Scientist: The site on this Mycobacteriaceae protein, an (S)-ureidoglycine aminohydrolase cupin domain-containing protein, combines aromatic strands, arginine-bearing loops and a largely nonpolar helix. How does a 78-residue minibinder meet all three kinds of chemistry?

The target is: MTNRPIEVCQGQGPELLDATIDPDWILEGTPKSRSSWWCGSADRMANHYVWDCTAGRFRWYFDRDETVYVIEGEVEVSGEGVPPTWLRAGDAALFRAGTWSTWHVPQYVRKHAIIRRGLPAPLRLLVECARRAKQLIGSRG

The starting binder is: QESAAEKVLRFGPLDEQEVERDYEDTKNGKYQNQGFNAPRPPSPEYIALSEELAAEAEAMSDEERLAVLAEVREALAQ

Folding the sequences together gives this model.
């Protein structure tokens, strides 16, 4: 069967491949990150990753909503209007599209991430209208 | 002159192509130059049509937007 109803990432996760942090985003240290994609949703809009990183401080721009679950270690995160907050194993966070955050990894962190591609603006505007269609069409017959 | 509904019908296949390419690039790590969630630029054609349609839709009332959707639905039923 080519159609798999369940995709599993076992405890240690997939083999991680080197990933580059934009040098212009690095604030302190020489953080080295790795990542691995391991599955995606049927509509290809959500992508699941495991990611890790060594000690350092850097900024990160999120062009898409990213949900994070910390698996191991810790990271301190902050953003506009958000005071520095520690995430440790078992903690989760949503990083909203269109925003910057600052990340401080004191030693090491490993996380699961879900990155969701949003609807392009023209489709989003039309979908928002369609969701209201019952109120506009069905109020009187 | 191309109507809003005709632009939506042309946009759909372009968006499907962009979604598929983005997904395959993501699986293959082709945009990891700023980490695994770094933006990959869409094609110029996709950007231009997306911006044009978004501006048109933003200027419409809810009734006008529903009319566009009804026209698209009717075209797809043929």
């Amino acid at each position: 069967m080519t159609n798999r109803p369940i995709e599993v990432c076992q405890g240690q996760g997939p083999e991680l491949l080197d990933a580059t942090i934009d040098p212009d985003w690095i604030l302190e240290g020489t953080p080295k990150s790795r990542s691995s994609w391991w599955c995606g949703s049927a509509d290809r809009m959500a992508n699941h990753y495991v990611w890790d990183c060594t000690a350092g401080r850097f900024r990160w721009y999120f062009d898409r909503d990213e949900t994070v679950y910390v698996i191991e270690g810790e990271v301190e995160v902050s953003g506009e209007g958000v005071p520095p907050t520690w995430l440790r194993a078992g903690d989760a966070a949503l990083f909203r599209a269109g925003t910057w955050s600052t990340w401080h990894v004191p030693q090491y962190v490993r996380k699961h991430a879900i990155i969701r591609r949003g609807l392009p603006a023209p489709l989003r505007l039309l979908v928002e209208c369609a969701r209201r269609a019952k109120q506009l069409i069905g109020s009187r017959g | 002159q191309e109507s809003a509904a005709e632009k939506v019908l042309r946009f759909g296949p372009l968006d499907e192509q962009e979604v598929e390419r983005d997904y395959e690039d993501t699986k293959n790590g082709k945009y990891q130059n700023q980490g695994f969630n770094a933006p990959r630029p869409p094609s110029p054609e996709y950007i231009a049509l997306s911006e044009e349609l978004a501006a048109e839709a933003e200027a419409m009332s809810d009734e006008e937007r529903l009319a566009v959707l009804a026209e698209v639905r009717e075209a797809l039923a043929q």

Colleague: We can compare variants step by step, each against the current lead. All structures and binding outcomes here are computed, not measured.

Scientist: What affinity change is expected from the binder substitution D22R?

Colleague: A large decrease. Binder Asp22, in helix 1, forms a salt bridge with target Arg64, and the variant has no reliable pose. Reversing the charge probably turns attraction into repulsion.

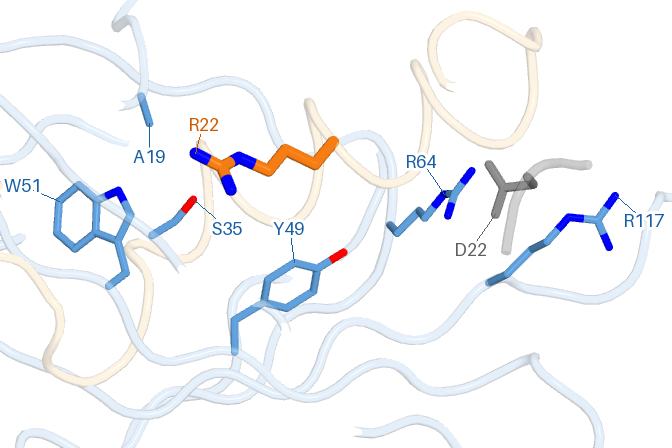
D22R laid onto the earlier pose, with the old side chain gray, the new one orange and target residues, including Arg64 and Arg117, blue. In every panel, a dashed line is a polar contact in that particular model; some don't hold up in repeat predictions, and the text doesn't count them.

Scientist: Does T26A improve affinity?

Colleague: Yes, predicted affinity improves, making this the current lead. Thr26 in helix 1 rests against target Asn47 and Tyr49, whereas alanine only grazes them and Trp37. Binder Gly35 also loses a backbone hydrogen bond to target Thr20. The contacts don't explain the gain, though threonine's branched side chain may fit awkwardly.

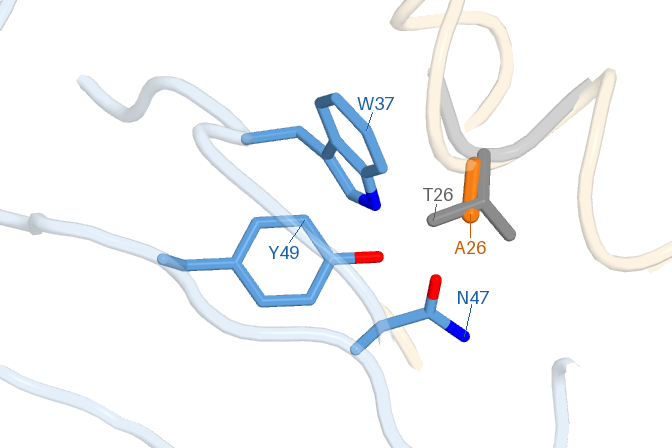
T26A beside target Trp37, Asn47 and Tyr49.

Scientist: Would S50M help or hurt the interaction?

Colleague: Neither, really, in the prediction, so Ser50 stays. This helix 2 serine skims target Pro120 and Pro122. Methionine makes fuller contact with Pro122, but binder Ala54 loses target Ala121, perhaps an even trade.

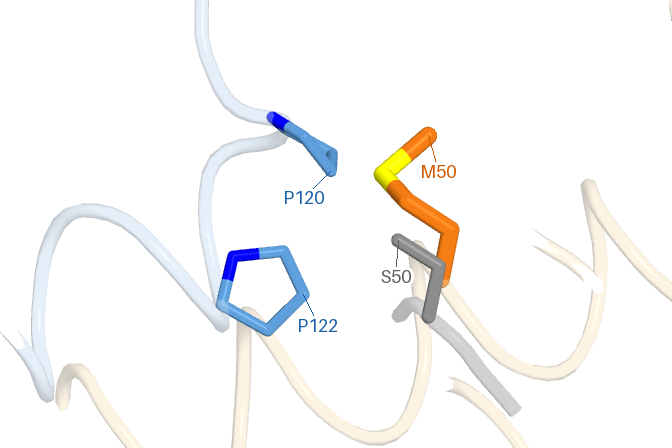
S50M beside target Pro120 and Pro122.

Scientist: How does A26V with R65Y rank against the current lead?

Colleague: Far below it in predicted binding, with no dependable pose. Binder Arg65, in helix 3, lies against target Leu126 and Cys129, near the like-charged Arg132. Tyrosine removes that charge but adds a rigid ring, while valine restores branching at position 26. Either could be responsible.

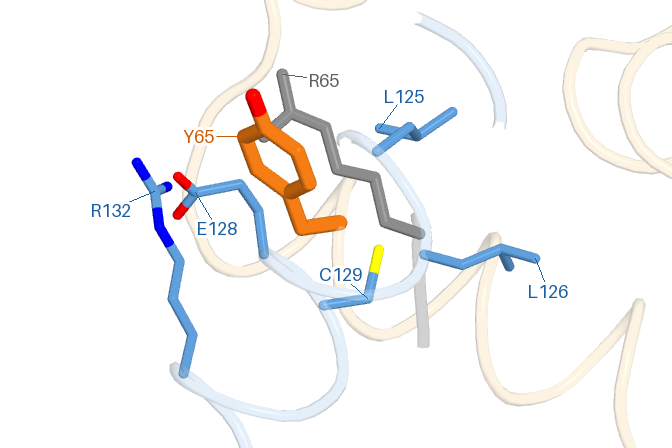
R65Y near target Leu126, Cys129 and Arg132.

Scientist: Does E20Y with S50W bind more or less avidly?

Colleague: Much less avidly, by prediction, and its placement is uncertain. The pair removes the salt bridge from Glu20 in helix 1 to target Arg44 and puts a bulky ring near target Pro120 and Pro122. Their effects can't be separated.

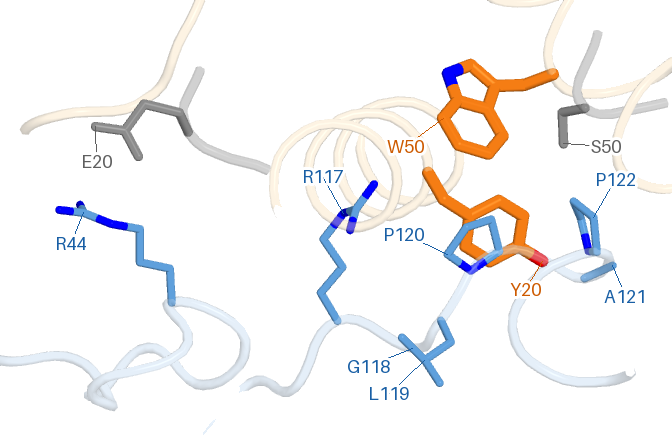
E20Y and S50W laid onto the earlier pose, with target Arg44, Pro120 and Pro122.

Scientist: What is the expected affinity change for A26I?

Colleague: A decrease. Isoleucine presses against target Trp37, Asn47 and Tyr49, which alanine hardly reaches, but binder Phe36 loses target Ser35. Like threonine, isoleucine branches at the beta carbon, next to the backbone, and that shape may suit this helical position poorly despite the added contact.

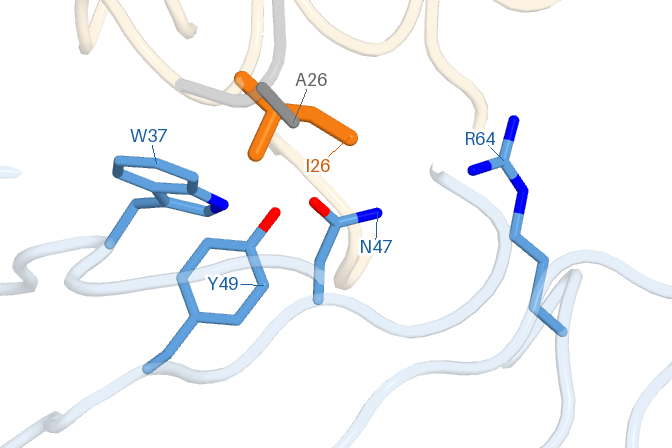
A26I among target Trp37, Asn47, Tyr49 and Arg64.

Scientist: Do D22L and D62N together improve affinity?

Colleague: No, predicted affinity drops sharply, and no credible pose emerges. Binder Asp22 pairs with target Arg64, and Asp62 in helix 3 with target Arg132. Removing both negative charges plausibly costs both salt bridges, though each one's share is unknown.

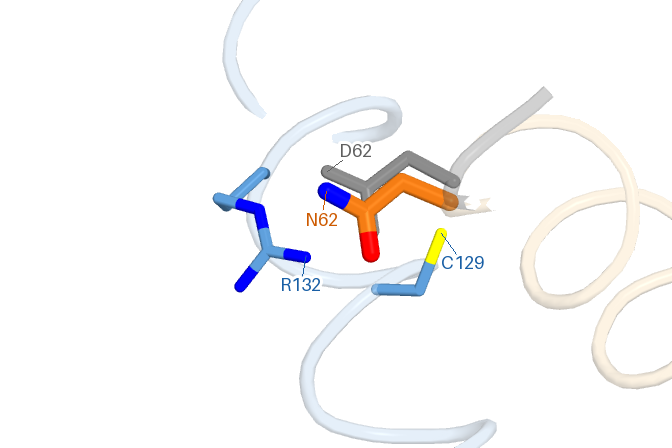
D62N laid onto the earlier pose, beside target Cys129 and Arg132.

Scientist: Would K27Y help or hurt?

Colleague: It is predicted to hurt. Lys27 in helix 1 leans on target Trp37, and tyrosine keeps that contact while adding target Met1. Binder Asp22 gains a salt bridge to target Arg117, but binder Tyr23 and Ala54 lose target Asn47 and Ala121, respectively. The ring may disturb packing elsewhere.

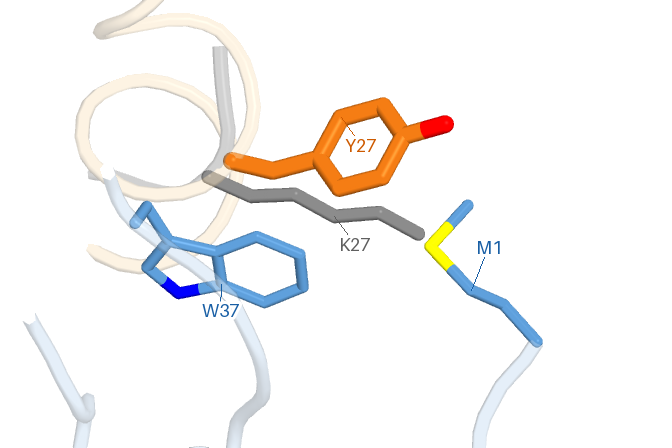
K27Y beside target Met1 and Trp37.

Scientist: Where does D22N with Y23M rank?

Colleague: Below the current lead in modelled binding. Asparagine trades the salt bridge to target Arg64 for a hydrogen bond. Next door, binder Tyr23 touches target Trp37, Gly40, Arg44 and Asn47, of which methionine keeps only Trp37 and Arg44. The binder also shifts, rearranging its loop contacts, and neither substitution can be singled out.

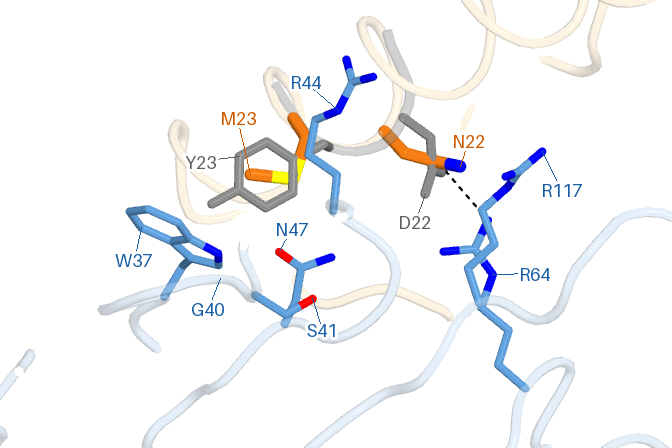
D22N and Y23M with target Trp37, Arg44, Asn47 and Arg64.

Scientist: Does A26W bind more or less avidly?

Colleague: Far less avidly, the prediction says, with no trustworthy pose. Tryptophan is probably too large for the space alanine occupies beside target Trp37, Asn47 and Tyr49.

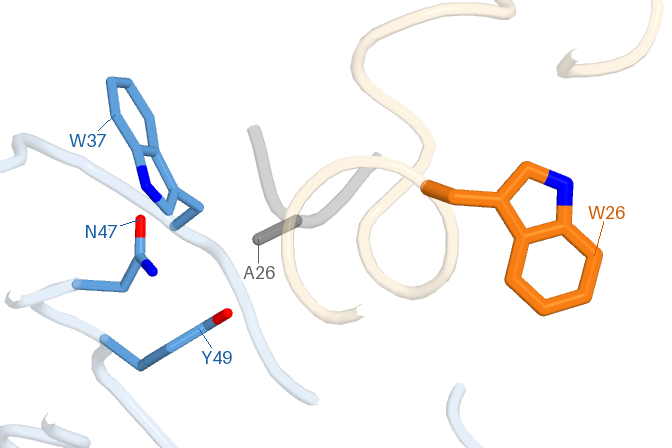
A26W laid onto the earlier pose, beside target Trp37, Asn47 and Tyr49.

Scientist: What affinity change is expected for A57L?

Colleague: A large increase, and it joins T26A in the current lead. Ala57 in helix 2 touches target Leu125, while leucine reaches Pro122 and Leu126 instead, probably burying more of that nonpolar helix. In the binder's loop, Pro39 gains target Asp63, while Phe36 gives up target Tyr49, Trp51 and Ile115.

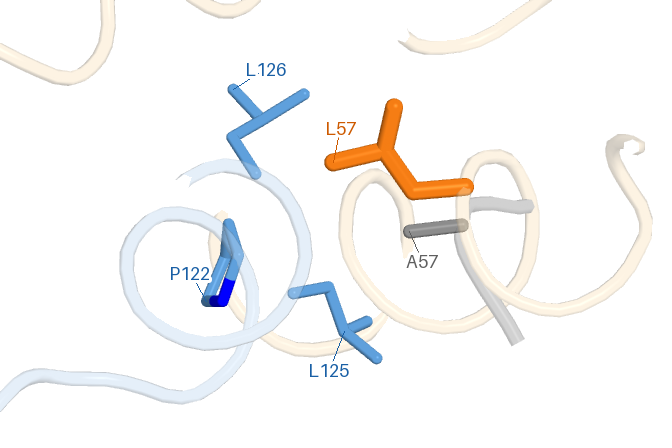
A57L beside target Pro122, Leu125 and Leu126.

Scientist: Does G12L with A26L improve affinity?

Colleague: Yes, computed affinity improves, and both enter the current lead. Gly12 in helix 1 has no steady partner, but leucine meets target Leu123. Binder Leu26 contacts target Asn47 and Arg64, with a backbone hydrogen bond to Tyr49. Binder Tyr31 and Gln32 gain target Ile115 and Trp60, respectively. Leucine branches farther out than isoleucine, which may help it fit at 26, but neither substitution can take the credit alone.

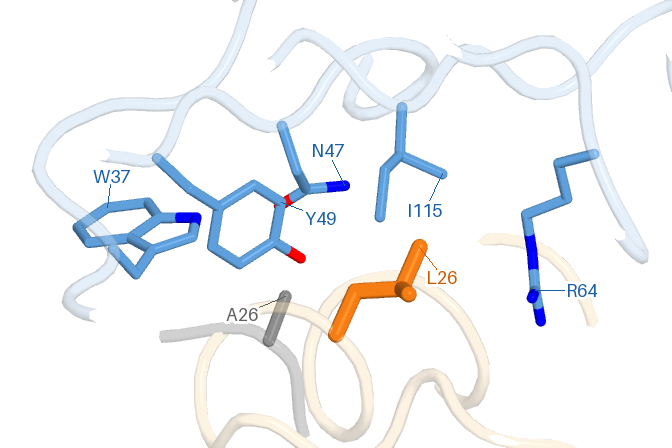
A26L among target Trp37, Asn47, Tyr49 and Arg64.

Scientist: Would D22Y help or hurt?

Colleague: Hurt, according to the prediction. Binder Asp22 now bridges both target Arg64 and Arg117. Tyrosine lies against Arg64, but that packing apparently can't replace the charge pairing.

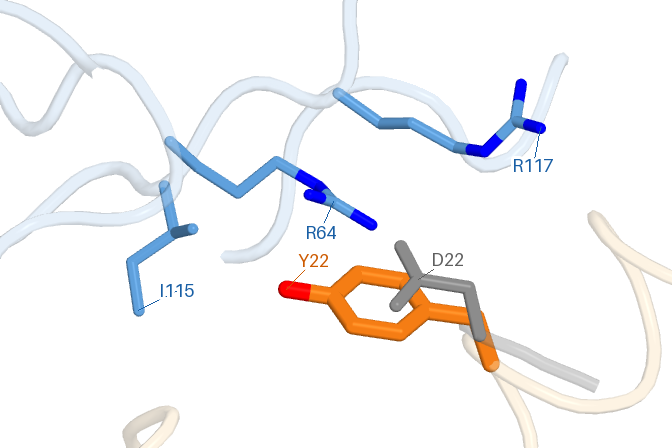
D22Y near target Arg64, Ile115 and Arg117.

Scientist: How does D22T with D62G rank?

Colleague: Far below the current lead in predicted binding, without a reliable pose. The acidic partners of target Arg64, Arg117 and Arg132 disappear together. Glycine may also loosen helix 3, so charge need not be the only cause.

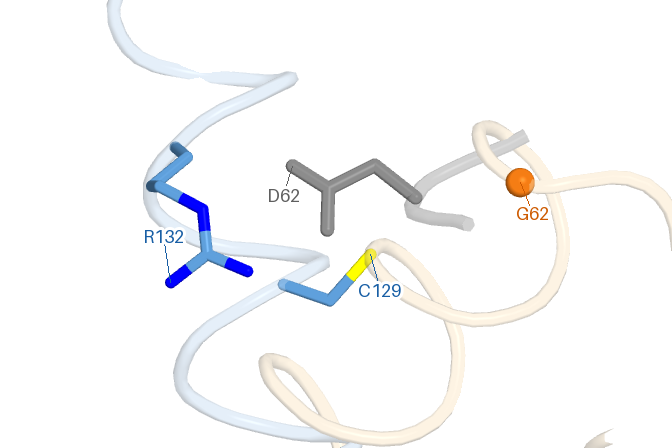
D62G laid onto the earlier pose, beside target Cys129 and Arg132.

Scientist: Does L57E bind more or less avidly?

Colleague: Much less avidly, as modelled. Glutamate touches target Leu125 in place of Pro122 and Leu126. The binder shifts, and its Phe11 and Leu12 both lose target Leu123. A charged group probably suits this greasy patch poorly.

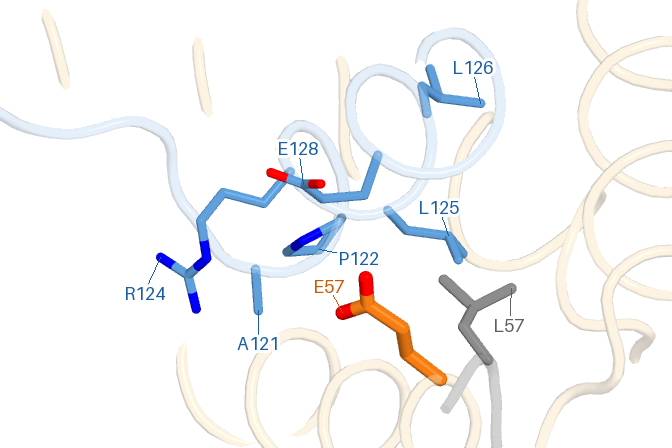
L57E near target Pro122, Leu125 and Leu126.

Scientist: What change is expected from L57A?

Colleague: A large decrease in predicted affinity. Alanine returns to target Leu125, leaving Pro122 and Leu126, and binder Leu26 and Tyr31 lose some contacts too. Since no charge is introduced, this suggests that leucine's nonpolar bulk itself matters.

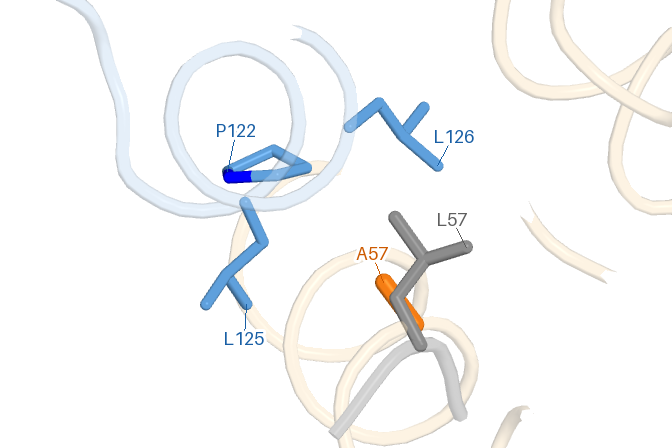
L57A beside target Pro122, Leu125 and Leu126.

Scientist: Does V68I with L69V improve affinity?

Colleague: No, predicted affinity is about steady, and the current lead stays. In helix 3, position 68 has no lasting target contact either way. Binder Leu69 touches target Leu126 and Ala130, while the shorter valine keeps only Leu126, with little apparent cost in this pairing.

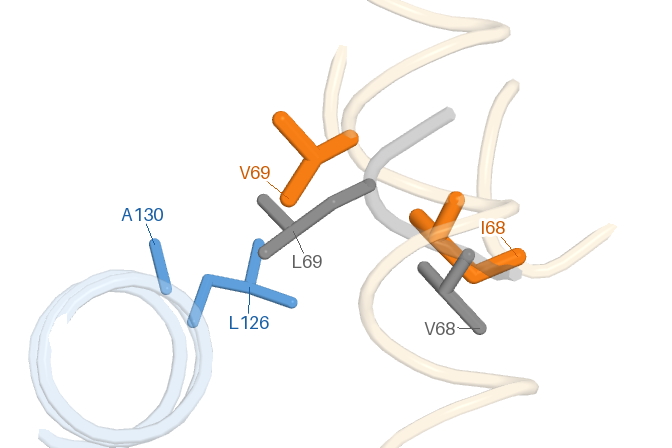
V68I and L69V with target Leu126 and Ala130.

Scientist: Which design ranks best overall?

Colleague: The one carrying G12L, T26L and A57L relative to the start. Its predicted binding is far better than the starting binder's, and its interface is modelled with confidence.

Its sequence is: QESAAEKVLRFLPLDEQEVERDYEDLKNGKYQNQGFNAPRPPSPEYIALSEELAAELEAMSDEERLAVLAEVREALAQ

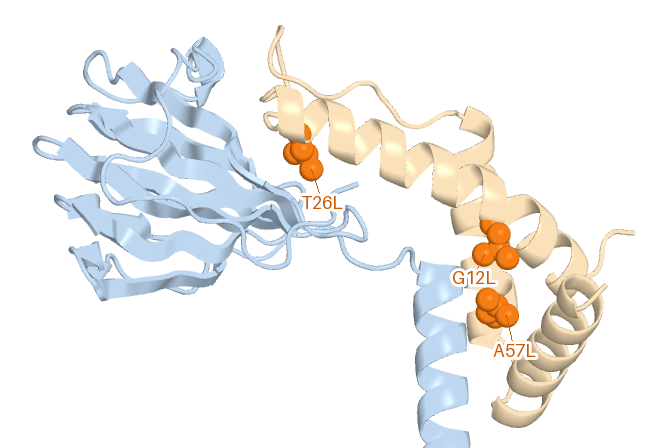
The final complex, with the target pale blue, the binder pale orange and the G12L, T26L and A57L side chains as orange spheres.

Scientist: So what does this target want from a binder?

Colleague: The predictions favor nonpolar side chains along the target's helix. The clearest case is binder Leu57 against target Pro122 and Leu126, with binder Phe11, Leu12, Leu53, Leu66 and Leu69 covering the surrounding surface. They also favor acids facing the arginines, above all binder Asp22 at target Arg64 and Arg117. Binder Glu20 and Asp62 pair with target Arg44 and Arg132, though their importance is inferred only from double substitutions.

Against the strands, the predictions favor keeping binder Lys27 and probably Tyr23, with alanine at 26, or leucine there alongside Leu12. They argue against beta-branched residues or tryptophan at 26, removing or reversing the charge at 22, and alanine or glutamate at 57. Added contact alone, as with methionine at 50 or isoleucine at 26, does not ensure better predicted binding.